The target was a barstar (barnase inhibitor) domain-containing protein from Arenimonas; barstar itself is known as the protein that blocks the ribonuclease barnase. The binder was an antibody Fv, a heavy-chain and a light-chain variable domain, with each chain numbered sequentially from its first residue. Nothing here was tested at the bench: the structures and the effects on binding all come from a model's predictions.

Target sequence: MSLHPLQSLLVEPDQSGAFYLTASDLGPLLDAAEGLGFRCVTVDLADCTDKAGLLRQLAAAFAFPPGFGLNWDSLSDALCDLSWLPAEGYVLGLESPGALREDCPDDFATLVAVLEGVSLAWREAGRPFWSFIALPDDEFDALAP

Starting design, heavy chain then light chain: VH: DVQLKQSGPGLVQPSQSLSITCTVSGFSLSSHLVHWVRQSPGKGLEWLGVIDTEDEPSYNAAFISRLTISKDNSKSQVFFKMNSLQANDTGIYYCGRDLGVFAIDYWGQGTSVTVSS VL: DIQMTQTTSSLSASLGDRVTISCRASQDVKNLLNWYQQKPDGTVKLLIYYASKLDSGVPSRFSGSGSGTDYSLTISNLEQEDIATYFCQQTFSSNPTFGGGTKLEIK

Folding the sequences together gives this model.
């Protein structure tokens, strides 16, 4: 069996979680995940400045069924369920999070914690849930040091 | 069946307060958000605010200084109070249940409010 | 605030016609868009959420489409009960604004 190197990483549930990467790296990862038949969801957070807007965009992007409570617990429950979007693996791409990170840093930290918890729950089910947070190349380089 | 029943119509003098009680049945206020929206000849439909399942209100910024939304989950009642009414506040005020996708699927019958000028 | 524009304020059409109602946002609303129907007696009903998802019990002759700043509601095979005013609403921003409405009349 010969998998693309990115696909070899993506199929490993134990490696899944929430990760920062450069915006230019997101496309190839999404292409690799689509090649595996994974459910790929991207959310463009440009102009997203608060928790309520973030939760509404996530709900729309994952097509949450009615009954979503627009809070962190409901987000966690829905992302751990996804029975309406069955797949062997999931990839979430978050683009342009800068306004949210600057205006609501505590909410952004909570989002990352929820996504990490979702990955852990799916790991128990033997399926990866990946979250990739795309940053501009210069901002990503600043995080490295 | 889901219902939202609002207190009756109001004639309000300028600078006075408007109070509306929205009594709900067929769902729990602890599981669904409730929105307030008004409809006026001059401004059409305007979202005024919402109260969430954790009893926290959010308001349209234009109204935040004079609007209070609260609720009593045990009585299945949502309370709307708006102060300092002026003639351009004339319209029909609605409460509505959130489907869970920030969309109002069930609306109250409306409360007609006239502010004499 | 995000301005929602329904350029056509009034439409006349015949029974059985296909009607399209347009809604434009002043910025991208990321498909966070609802369509409502207000009957002449004032009752309001949700038709569509997430730009294209039908609410439960809404007839399949209604459909929503669009993305970015441009959205549409389409009614196929127009029926008498479709006499109403139709409103779009964006829910992307902290003030979920409505369009001005499009009144549909049947000849």
């Amino acid at each position: 069996m010969s998998l693309h190197p990115l696909q070899s990483l993506l199929v490993e549930p134990d490696q899944s979680g929430a990760f920062y990467l450069t915006a230019s790296d997101l496309g190839p990862l999404l292409d690799a995940a689509e090649g595996l038949g994974f459910r790929c969801v991207t959310v463009d957070l440009a102009d997203c400045t608060d928790k309520a807007g973030l939760l509404r965009q996530l709900a729309a992007a994952f097509a949450f069924p009615p009954g979503f409570g627009l809070n962190w617990d409901s987000l966690s429950d829905a992302l751990c369920d996804l029975s309406w979007l069955p797949a062997e693996g999931y990839v979430l791409g978050l683009e342009s999070p800068g306004a949210l990170r600057e205006d609501c840093p505590d909410d952004f930290a909570t989002l990352v914690a929820v996504l990490e918890g979702v990955s852990l729950a799916w790991r128990e089910a033997g399926r990866p849930f990946w979250s990739f947070i795309a940053l501009p190349d210069d901002e990503f380089d600043a995080l490295a040091p | 069946d889901v219902q939202l029943k609002q207190s009756g119509p109001g004639l309000v003098q300028p600078s006075q307060s408007l109070s509306i009680t929205c009594t709900v049945s067929g769902f729990s206020l602890s599981s669904h958000l409730v929105h307030w929206v008004r409809q006026s000849p001059g401004k059409g439909l305007e979202w005024l605010g919402v109260i969430d399942t954790e009893d926290e209100p959010s308001y349209n910024a234009a109204f935040i200084s004079r609007l209070t939304i609260s609720k009593d989950n045990s009585k299945s009642q949502v309370f709307f109070k708006m102060n300092s009414l002026q003639a351009n506040d004339t319209g029909i005020y609605y409460c509505g249940r959130d489907l869970g996708v920030f969309a109002i699927d069930y609306w109250g019958q409306g409360t007609s409010v006239t502010v004499s000028s | 605030d995000i301005q929602m524009t329904q350029t056509t304020s009034s439409l006349s059409a015949s029974l059985g016609d296909r009607v399209t109602i347009s809604c434009r946002a002043s910025q991208d609303v990321k498909n966070l868009l609802n369509w409502y129907q207000q009957k002449p007696d004032g009752t309001v009903k949700l038709l569509i959420y997430y730009a294209s998802k039908l609410d439960s019990g809404v007839p399949s002759r209604f459909s929503g489409s669009g993305s970015g700043t441009d959205y549409s509601l389409t009614i196929s095979n127009l029926e008498q009960e479709d006499i109403a005013t139709y409103f779009c609403q964006q829910t992307f921003s902290s003030n979920p604004t409505f369009g001005g409405g499009t009144k549909l009349e049947i000849k």

In its modelled pose, the starting design sat across a helix of the target and the loop that follows it. The heavy chain worked mainly through its third loop, where Leu99 packed against target Pro66 and shared a backbone-to-backbone hydrogen bond with target Gly67, while Phe102 lay against target Arg56 and Leu70. The light chain covered the helix. Its Lys30 formed a salt bridge with target Asp44, Leu32 packed on Arg56, Gln57 and Ala60, and Tyr50 rested on Ala59, Ala60 and Ala63, its side chain also hydrogen-bonding to the backbone of Ala59. Light-chain Thr91, Phe92 and Ser93 all offered backbone hydrogen bonds to target Arg56, and the Phe92 ring packed on Asp47 and Gln57.

Each step below started from the best design so far, and its edits were kept only if the prediction improved.

## Step 1: light-chain positions 30 and 50

The edits were light-chain lysine 30 to methionine and tyrosine 50 to phenylalanine. The pair was predicted to bind far more weakly, and neither was kept. Lys30 had paired its positive charge with target Asp44, and Tyr50 had used its hydroxyl to reach the backbone of Ala59. Methionine has no charge and phenylalanine no hydroxyl, so losing these polar contacts may have hurt. The model gave no trustworthy placement for the variant, and the two effects cannot be separated.

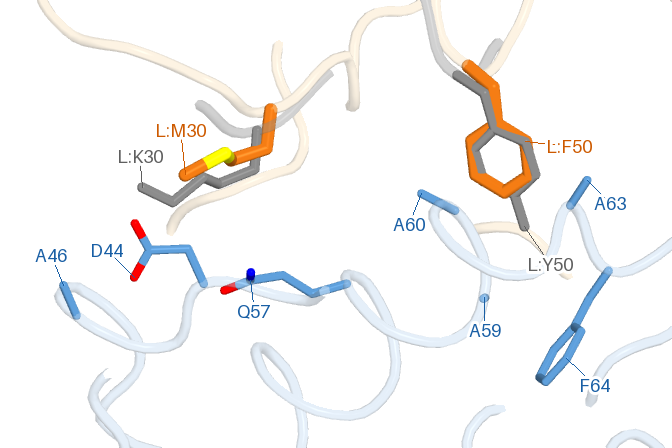
Close-up of light-chain lysine 30 to methionine and tyrosine 50 to phenylalanine, old side chains in gray, new ones in orange, and target residues, including Asp44, Ala59, Ala60 and Ala63, in blue. Dashes in these pictures mark polar contacts in a single prediction; the text goes by what most predictions agree on, which may be fewer bonds.

## Step 2: heavy-chain position 101 and light-chain position 30

Heavy-chain valine 101 was changed to tryptophan and light-chain lysine 30 to arginine. This version scored far below the best design so far, which stayed unchanged. Val101 had only grazed target Phe64, Pro65 and Pro66, and a much larger tryptophan may have been hard to fit there. Arginine keeps the positive charge that faced Asp44, so charge alone does not account for the result. Without a reliable pose, the blame cannot be divided.

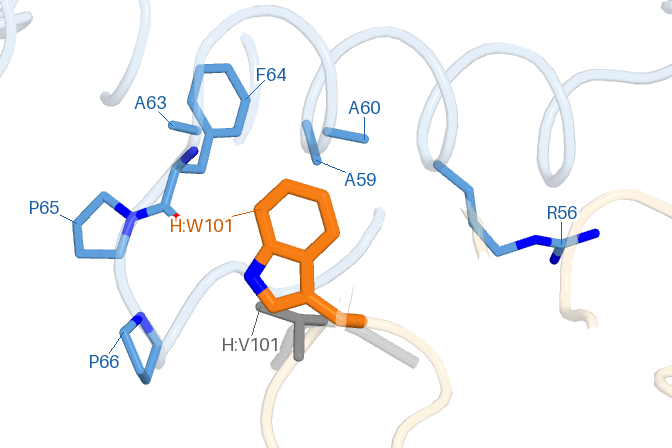
Close-up of heavy-chain valine 101 to tryptophan, laid onto the earlier design's pose, with target residues including Phe64, Pro65 and Pro66.

## Step 3: heavy-chain position 102

Here heavy-chain phenylalanine 102 became tyrosine. The edit was predicted to strengthen binding, and it was carried forward. The new ring packed on the same two target residues, Arg56 and Leu70, while light-chain Leu32 lost its packing on Arg56. Tyrosine keeps the aromatic ring and adds a polar hydroxyl, which may suit a spot shared by a charged and a greasy residue, though no new contact was seen to explain the gain.

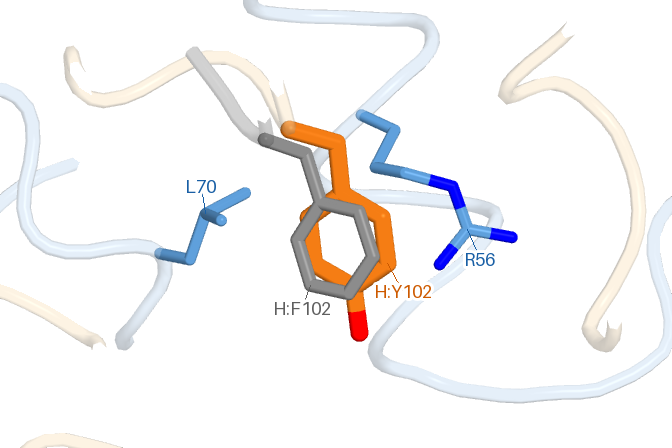
Close-up of heavy-chain phenylalanine 102 to tyrosine, with target Arg56 and Leu70.

## Step 4: heavy-chain position 54 and light-chain position 91

Two edits were made: heavy-chain glutamate 54 to threonine and light-chain threonine 91 to aspartate. Together they ranked far worse, and both were dropped. In the best design so far, Glu54 formed a salt bridge with target Lys51, which an uncharged threonine cannot do. Thr91 touched Arg56 through its backbone, so its side chain was not the contact. Losing one charge and introducing another may both have mattered, but the variant's pose was too uncertain to say.

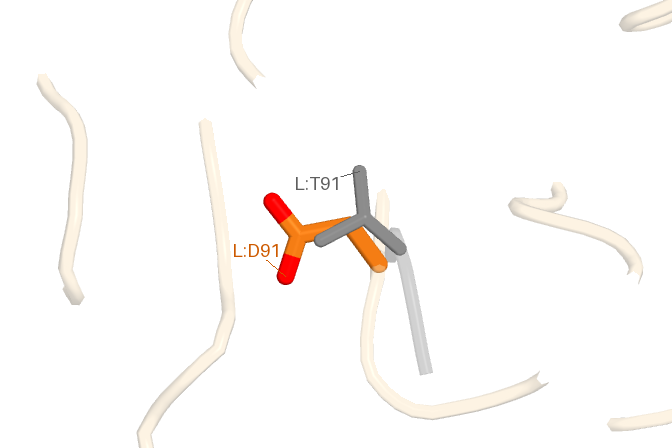
Close-up of light-chain threonine 91 to aspartate, with no target residue close enough to be drawn.

## Step 5: heavy-chain position 100

Heavy-chain glycine 100 was replaced by alanine. The predicted binding was essentially unchanged, so the edit was not adopted. Gly100 had lightly touched target Gly67 and Phe68; Ala100 brushed Phe64 and Pro65 instead. Around it, heavy-chain Val101 gained packing on Arg56, while Leu33 lost its contact with Leu70 and Glu54 its salt bridge with Lys51. The small added methyl group perhaps shifted the contacts without a net benefit.

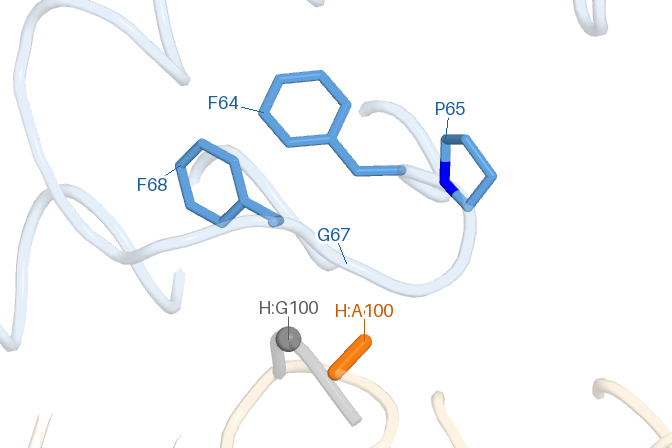
Close-up of heavy-chain glycine 100 to alanine, with target Phe64, Pro65, Gly67 and Phe68.

## Step 6: heavy-chain position 102 again

The edit was heavy-chain tyrosine 102 to tryptophan. It was predicted to diminish binding greatly, and tyrosine stayed. Tyr102 had packed on target Arg56 and Leu70. Tryptophan is also aromatic, but larger, so its bulk is a plausible problem; the model did not settle on a pose that could confirm this.

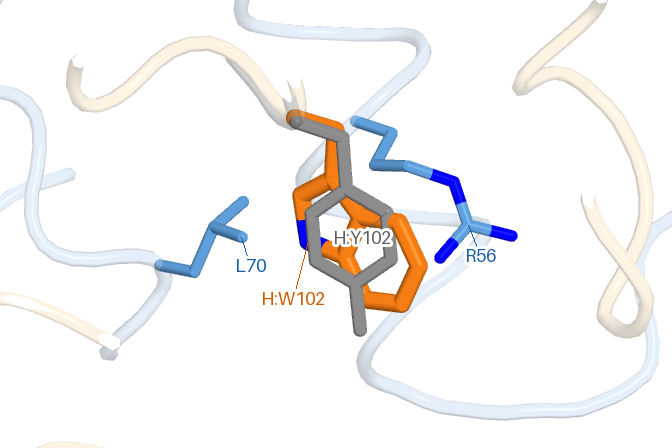
Close-up of heavy-chain tyrosine 102 to tryptophan, with target Arg56 and Leu70.

## Step 7: heavy-chain position 31 and light-chain position 50

Heavy-chain serine 31 was changed to glutamate and light-chain tyrosine 50 to aspartate. The double variant ranked worse than the best design so far and was set aside. Ser31 had made no lasting contact, and Glu31 only skimmed target Gly67 and Gly69. Tyr50 had packed on Ala59, Ala60 and Ala63 and hydrogen-bonded to the backbone of Ala59 and Phe64; Asp50 kept no more than a faint touch on Ala60. A charged group is a poor match for a patch of alanines, which probably contributed. Light-chain Phe92 also lost its backbone hydrogen bond to Arg56.

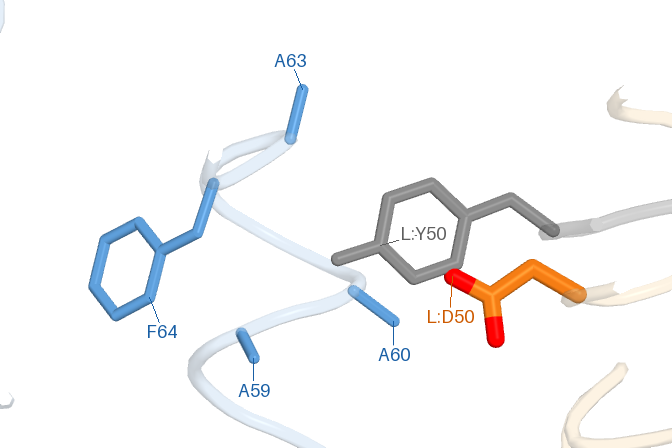
Close-up of light-chain tyrosine 50 to aspartate, with target Ala59, Ala60, Ala63 and Phe64.

## Step 8: heavy-chain position 102 and light-chain position 92

This step paired heavy-chain tyrosine 102 to phenylalanine, a return to the starting residue, with light-chain phenylalanine 92 to tyrosine. The combination was predicted to bind more weakly and was not kept. Phe102 still packed on Arg56 and Leu70. Tyr92 held on to Asp47 but lost its packing on Gln57 and its backbone hydrogen bond to Arg56, and light-chain Tyr50 lost its bond to the backbone of Phe64. The thinner set of light-chain contacts may be part of the cause, alongside the loss of the hydroxyl at heavy-chain 102.

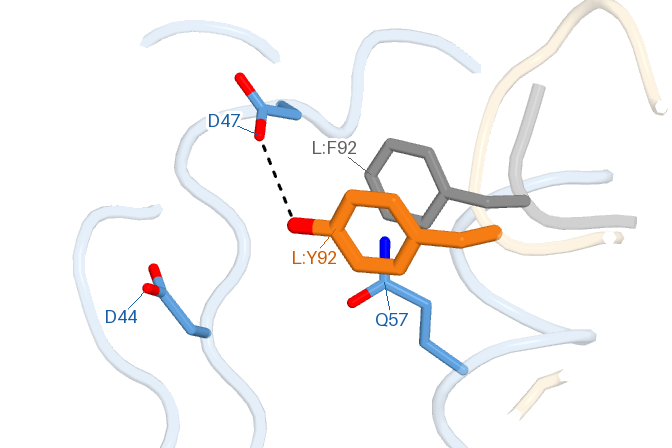
Close-up of light-chain phenylalanine 92 to tyrosine, with target Asp44, Asp47 and Gln57.

## Step 9: heavy-chain position 33 and light-chain position 92

The edits were heavy-chain leucine 33 to lysine and light-chain phenylalanine 92 to histidine. The result scored far below the best design so far, and neither went forward. Leu33 had packed on target Leu70, a greasy pairing that a charged lysine would be expected to spoil. Phe92 had packed on Asp47 and Gln57, and histidine is a smaller, more polar ring. With no dependable pose, the two cannot be told apart.

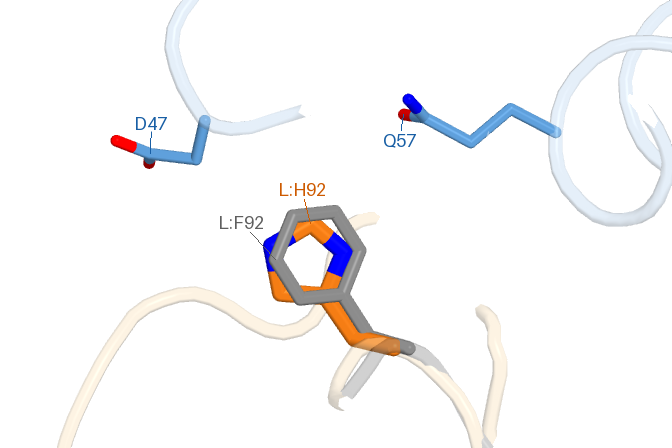
Close-up of light-chain phenylalanine 92 to histidine, laid onto the earlier design's pose, with target Asp47 and Gln57.

## Step 10: light-chain position 91

Light-chain threonine 91 was changed to lysine, on its own. Predicted binding became much weaker, and threonine was retained. Thr91 had contributed a backbone hydrogen bond to target Arg56. Lysine brings a long, positively charged side chain close to that positively charged arginine, so repulsion is a reasonable guess, though the model offered no firm pose to check it.

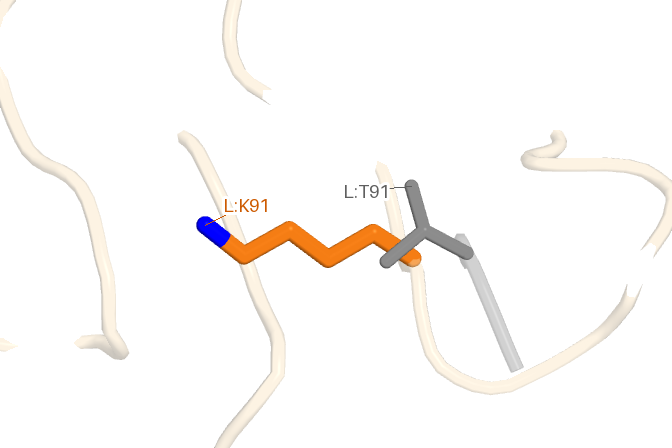
Close-up of light-chain threonine 91 to lysine, with no target residue close enough to be drawn.

## Step 11: heavy-chain position 99

Heavy-chain leucine 99 was replaced by lysine. This single edit was predicted to weaken binding severely, and it was rejected. Leu99 had packed on target Pro66 and bonded backbone to backbone with Gly67. A charged lysine is a poor partner for proline's nonpolar surface, which likely explains some of the loss; the new contacts could not be read with confidence.

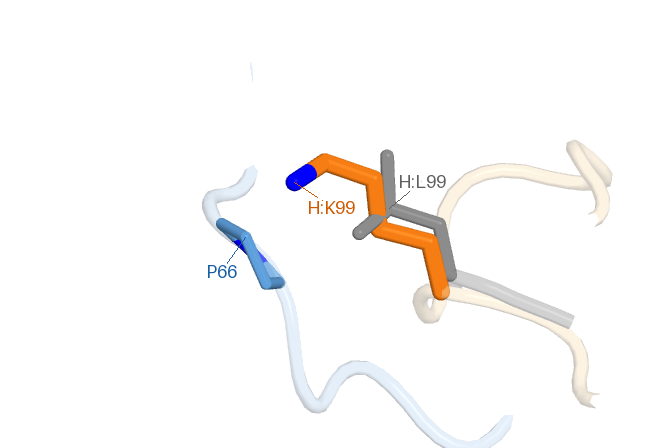
Close-up of heavy-chain leucine 99 to lysine, with target Pro66.

## Step 12: light-chain positions 91 and 95

Light-chain threonine 91 became valine and asparagine 95 became threonine. The pair ranked far better than the best design so far, and both edits were carried forward. Val91 kept the backbone hydrogen bond to Arg56, as expected of a bond that does not use the side chain. Position 95 had no steady target contact before or after. Light-chain Leu32 regained its packing on Arg56, but that seems a small change beside so large a gain. The contacts leave most of it unexplained, and the credit cannot be assigned to either edit.

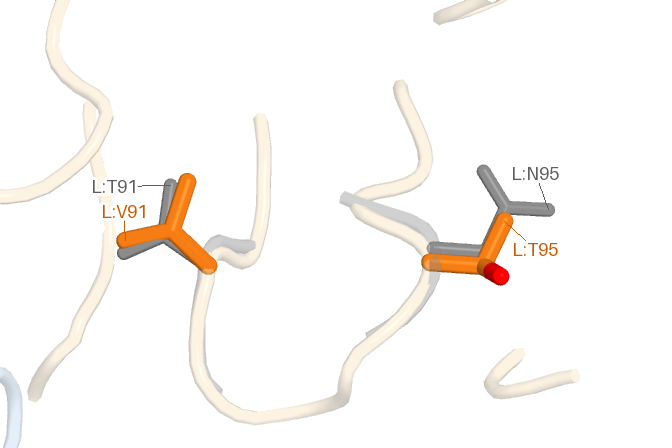
Close-up of light-chain threonine 91 to valine and asparagine 95 to threonine, with no target residue close enough to be drawn.

## Step 13: heavy-chain position 33

The edit was heavy-chain leucine 33 to tyrosine. It was predicted to bind far more weakly, and leucine stayed. Leu33 had packed on target Leu70. Tyrosine is bulkier and carries a polar hydroxyl, either of which might disturb that contact, but the variant's pose was not reliable enough to decide.

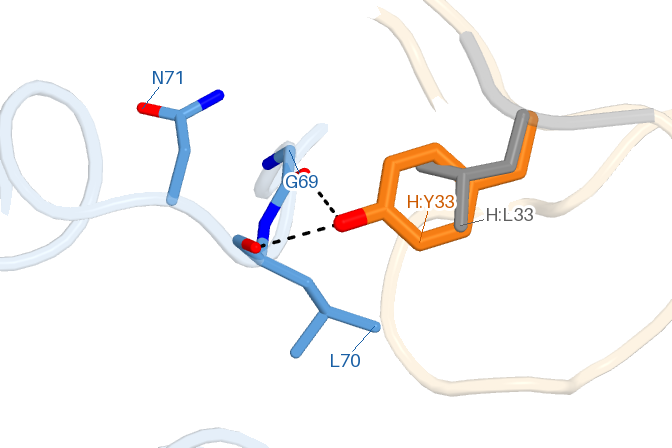
Close-up of heavy-chain leucine 33 to tyrosine, with target Gly69, Leu70 and Asn71.

## Step 14: heavy-chain positions 58 and 99

Heavy-chain serine 58 was changed to glutamine and leucine 99 to asparagine. Together they were predicted to diminish binding drastically, and both were discarded. Gln58 added only a glancing touch on target Ala52, where Ser58 had made no steady contact. Asn99 kept the backbone bond with Gly67 but lost the packing on Pro66, even as light-chain Tyr49 moved onto that proline. Trading a greasy side chain for a polar one probably hurt, though glutamine 58 may share the blame.

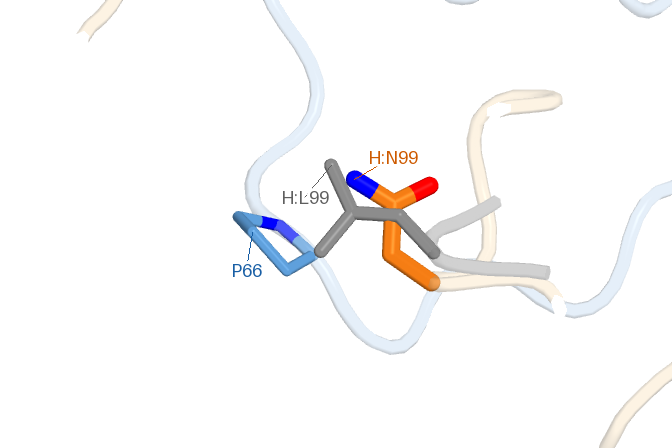
Close-up of heavy-chain leucine 99 to asparagine, with target Pro66.

## Step 15: heavy-chain position 102 and light-chain position 50

This step combined heavy-chain tyrosine 102 to tryptophan with light-chain tyrosine 50 to phenylalanine. The double variant ranked far worse, so both tyrosines remained. Trp102 still packed on Arg56 and Leu70, and Phe50 still packed on Ala59, Ala60 and Ala63, but the side-chain hydrogen bonds to the backbone of Ala59 and Phe64 were gone. That loss may have contributed, yet the largely preserved packing does not account for so steep a drop.

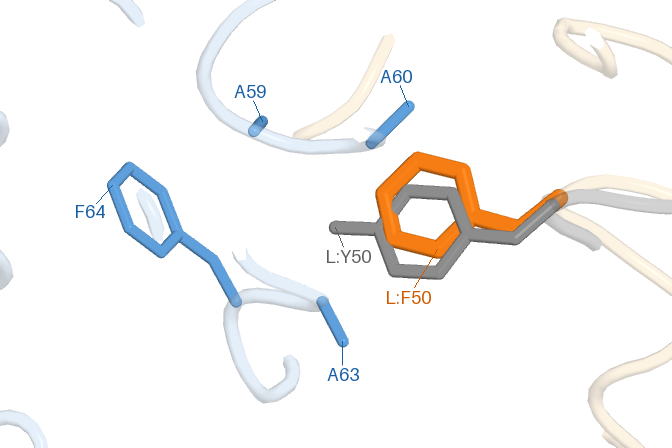
Close-up of light-chain tyrosine 50 to phenylalanine, with target Ala59, Ala60, Ala63 and Phe64.

## Step 16: light-chain position 50

Light-chain tyrosine 50 was changed to valine, alone. It was predicted to boost binding by a large margin and became part of the best design so far. This came despite fewer contacts: Val50 packed only on Ala60, both of Tyr50's hydrogen bonds disappeared, and light-chain Leu32 let go of Ala60. A compact nonpolar side chain may simply suit this alanine surface better than a large ring, but the contacts themselves do not show why.

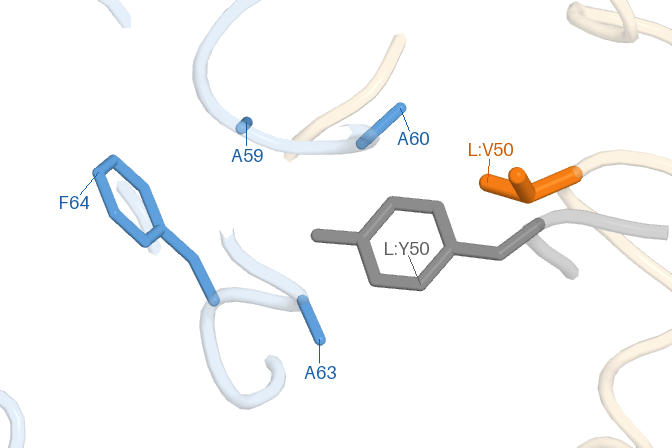
Close-up of light-chain tyrosine 50 to valine, with target Ala59, Ala60, Ala63 and Phe64.

## Step 17: light-chain position 50 again

Light-chain valine 50 was changed to methionine. The variant scored below the best design so far, and valine was kept. Both side chains packed on target Ala60, so the contacts do not separate them. Methionine is longer and more flexible, which may make it a less snug fit.

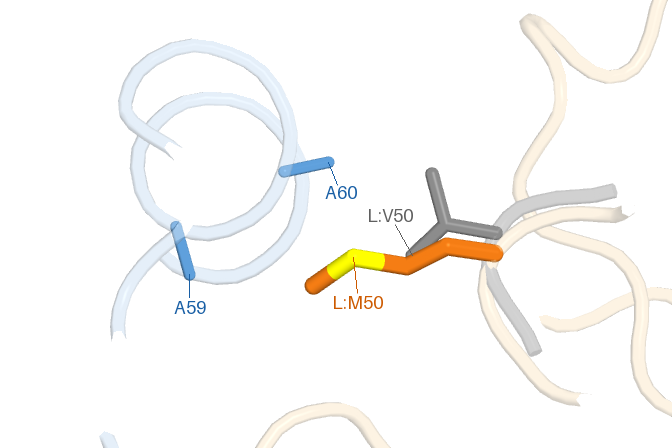
Close-up of light-chain valine 50 to methionine, with target Ala59 and Ala60.

The run ended there, with the design from step 16 as the overall best. It was predicted to bind far more tightly than the start and differed from it by four edits: phenylalanine 102 to tyrosine in the heavy chain, and tyrosine 50 to valine, threonine 91 to valine and asparagine 95 to threonine in the light chain.

Final design, heavy chain then light chain: VH: DVQLKQSGPGLVQPSQSLSITCTVSGFSLSSHLVHWVRQSPGKGLEWLGVIDTEDEPSYNAAFISRLTISKDNSKSQVFFKMNSLQANDTGIYYCGRDLGVYAIDYWGQGTSVTVSS VL: DIQMTQTTSSLSASLGDRVTISCRASQDVKNLLNWYQQKPDGTVKLLIYVASKLDSGVPSRFSGSGSGTDYSLTISNLEQEDIATYFCQQVFSSTPTFGGGTKLEIK

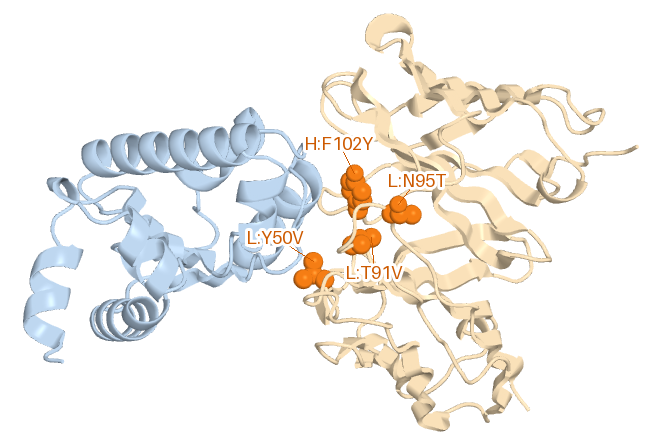
The whole final complex, target in pale blue and binder in pale orange, with the side chains that differ from the start as orange spheres.

## What this target wants from a binder

For the loop of the target around Pro66 to Leu70, the predictions favor greasy heavy-chain side chains. Leu99 belongs against Pro66: lysine failed there alone, and asparagine failed in a pair even with the backbone bond intact. Leu33 belongs against Leu70, where tyrosine alone did badly, as did lysine in a pair. At heavy-chain 102, between Arg56 and Leu70, tyrosine was favored over phenylalanine, and tryptophan is best avoided.

Over the alanines of the helix, the predictions favor a small nonpolar residue at light-chain 50. Valine beat both tyrosine and methionine in single edits, even though it gave up tyrosine's hydrogen bonds. Aspartate and phenylalanine appeared only in losing pairs, so the case against them is weaker.

Near Arg56, light-chain 91 works through its backbone. An uncharged, compact side chain is favored: valine came in with a large gain, shared with threonine 95, while lysine failed alone and aspartate failed in a pair. Phe92 is worth keeping, since tyrosine and histidine both lost, though always with a partner edit.

Charges appear useful where the target offers an opposite one. Light-chain Lys30 faces Asp44, and heavy-chain Glu54 faces Lys51. Replacements at both sites were tried only in losing pairs, and the salt bridge of Glu54 vanished in step 5 at no predicted cost, so keeping these residues is the cautious choice rather than a proven need.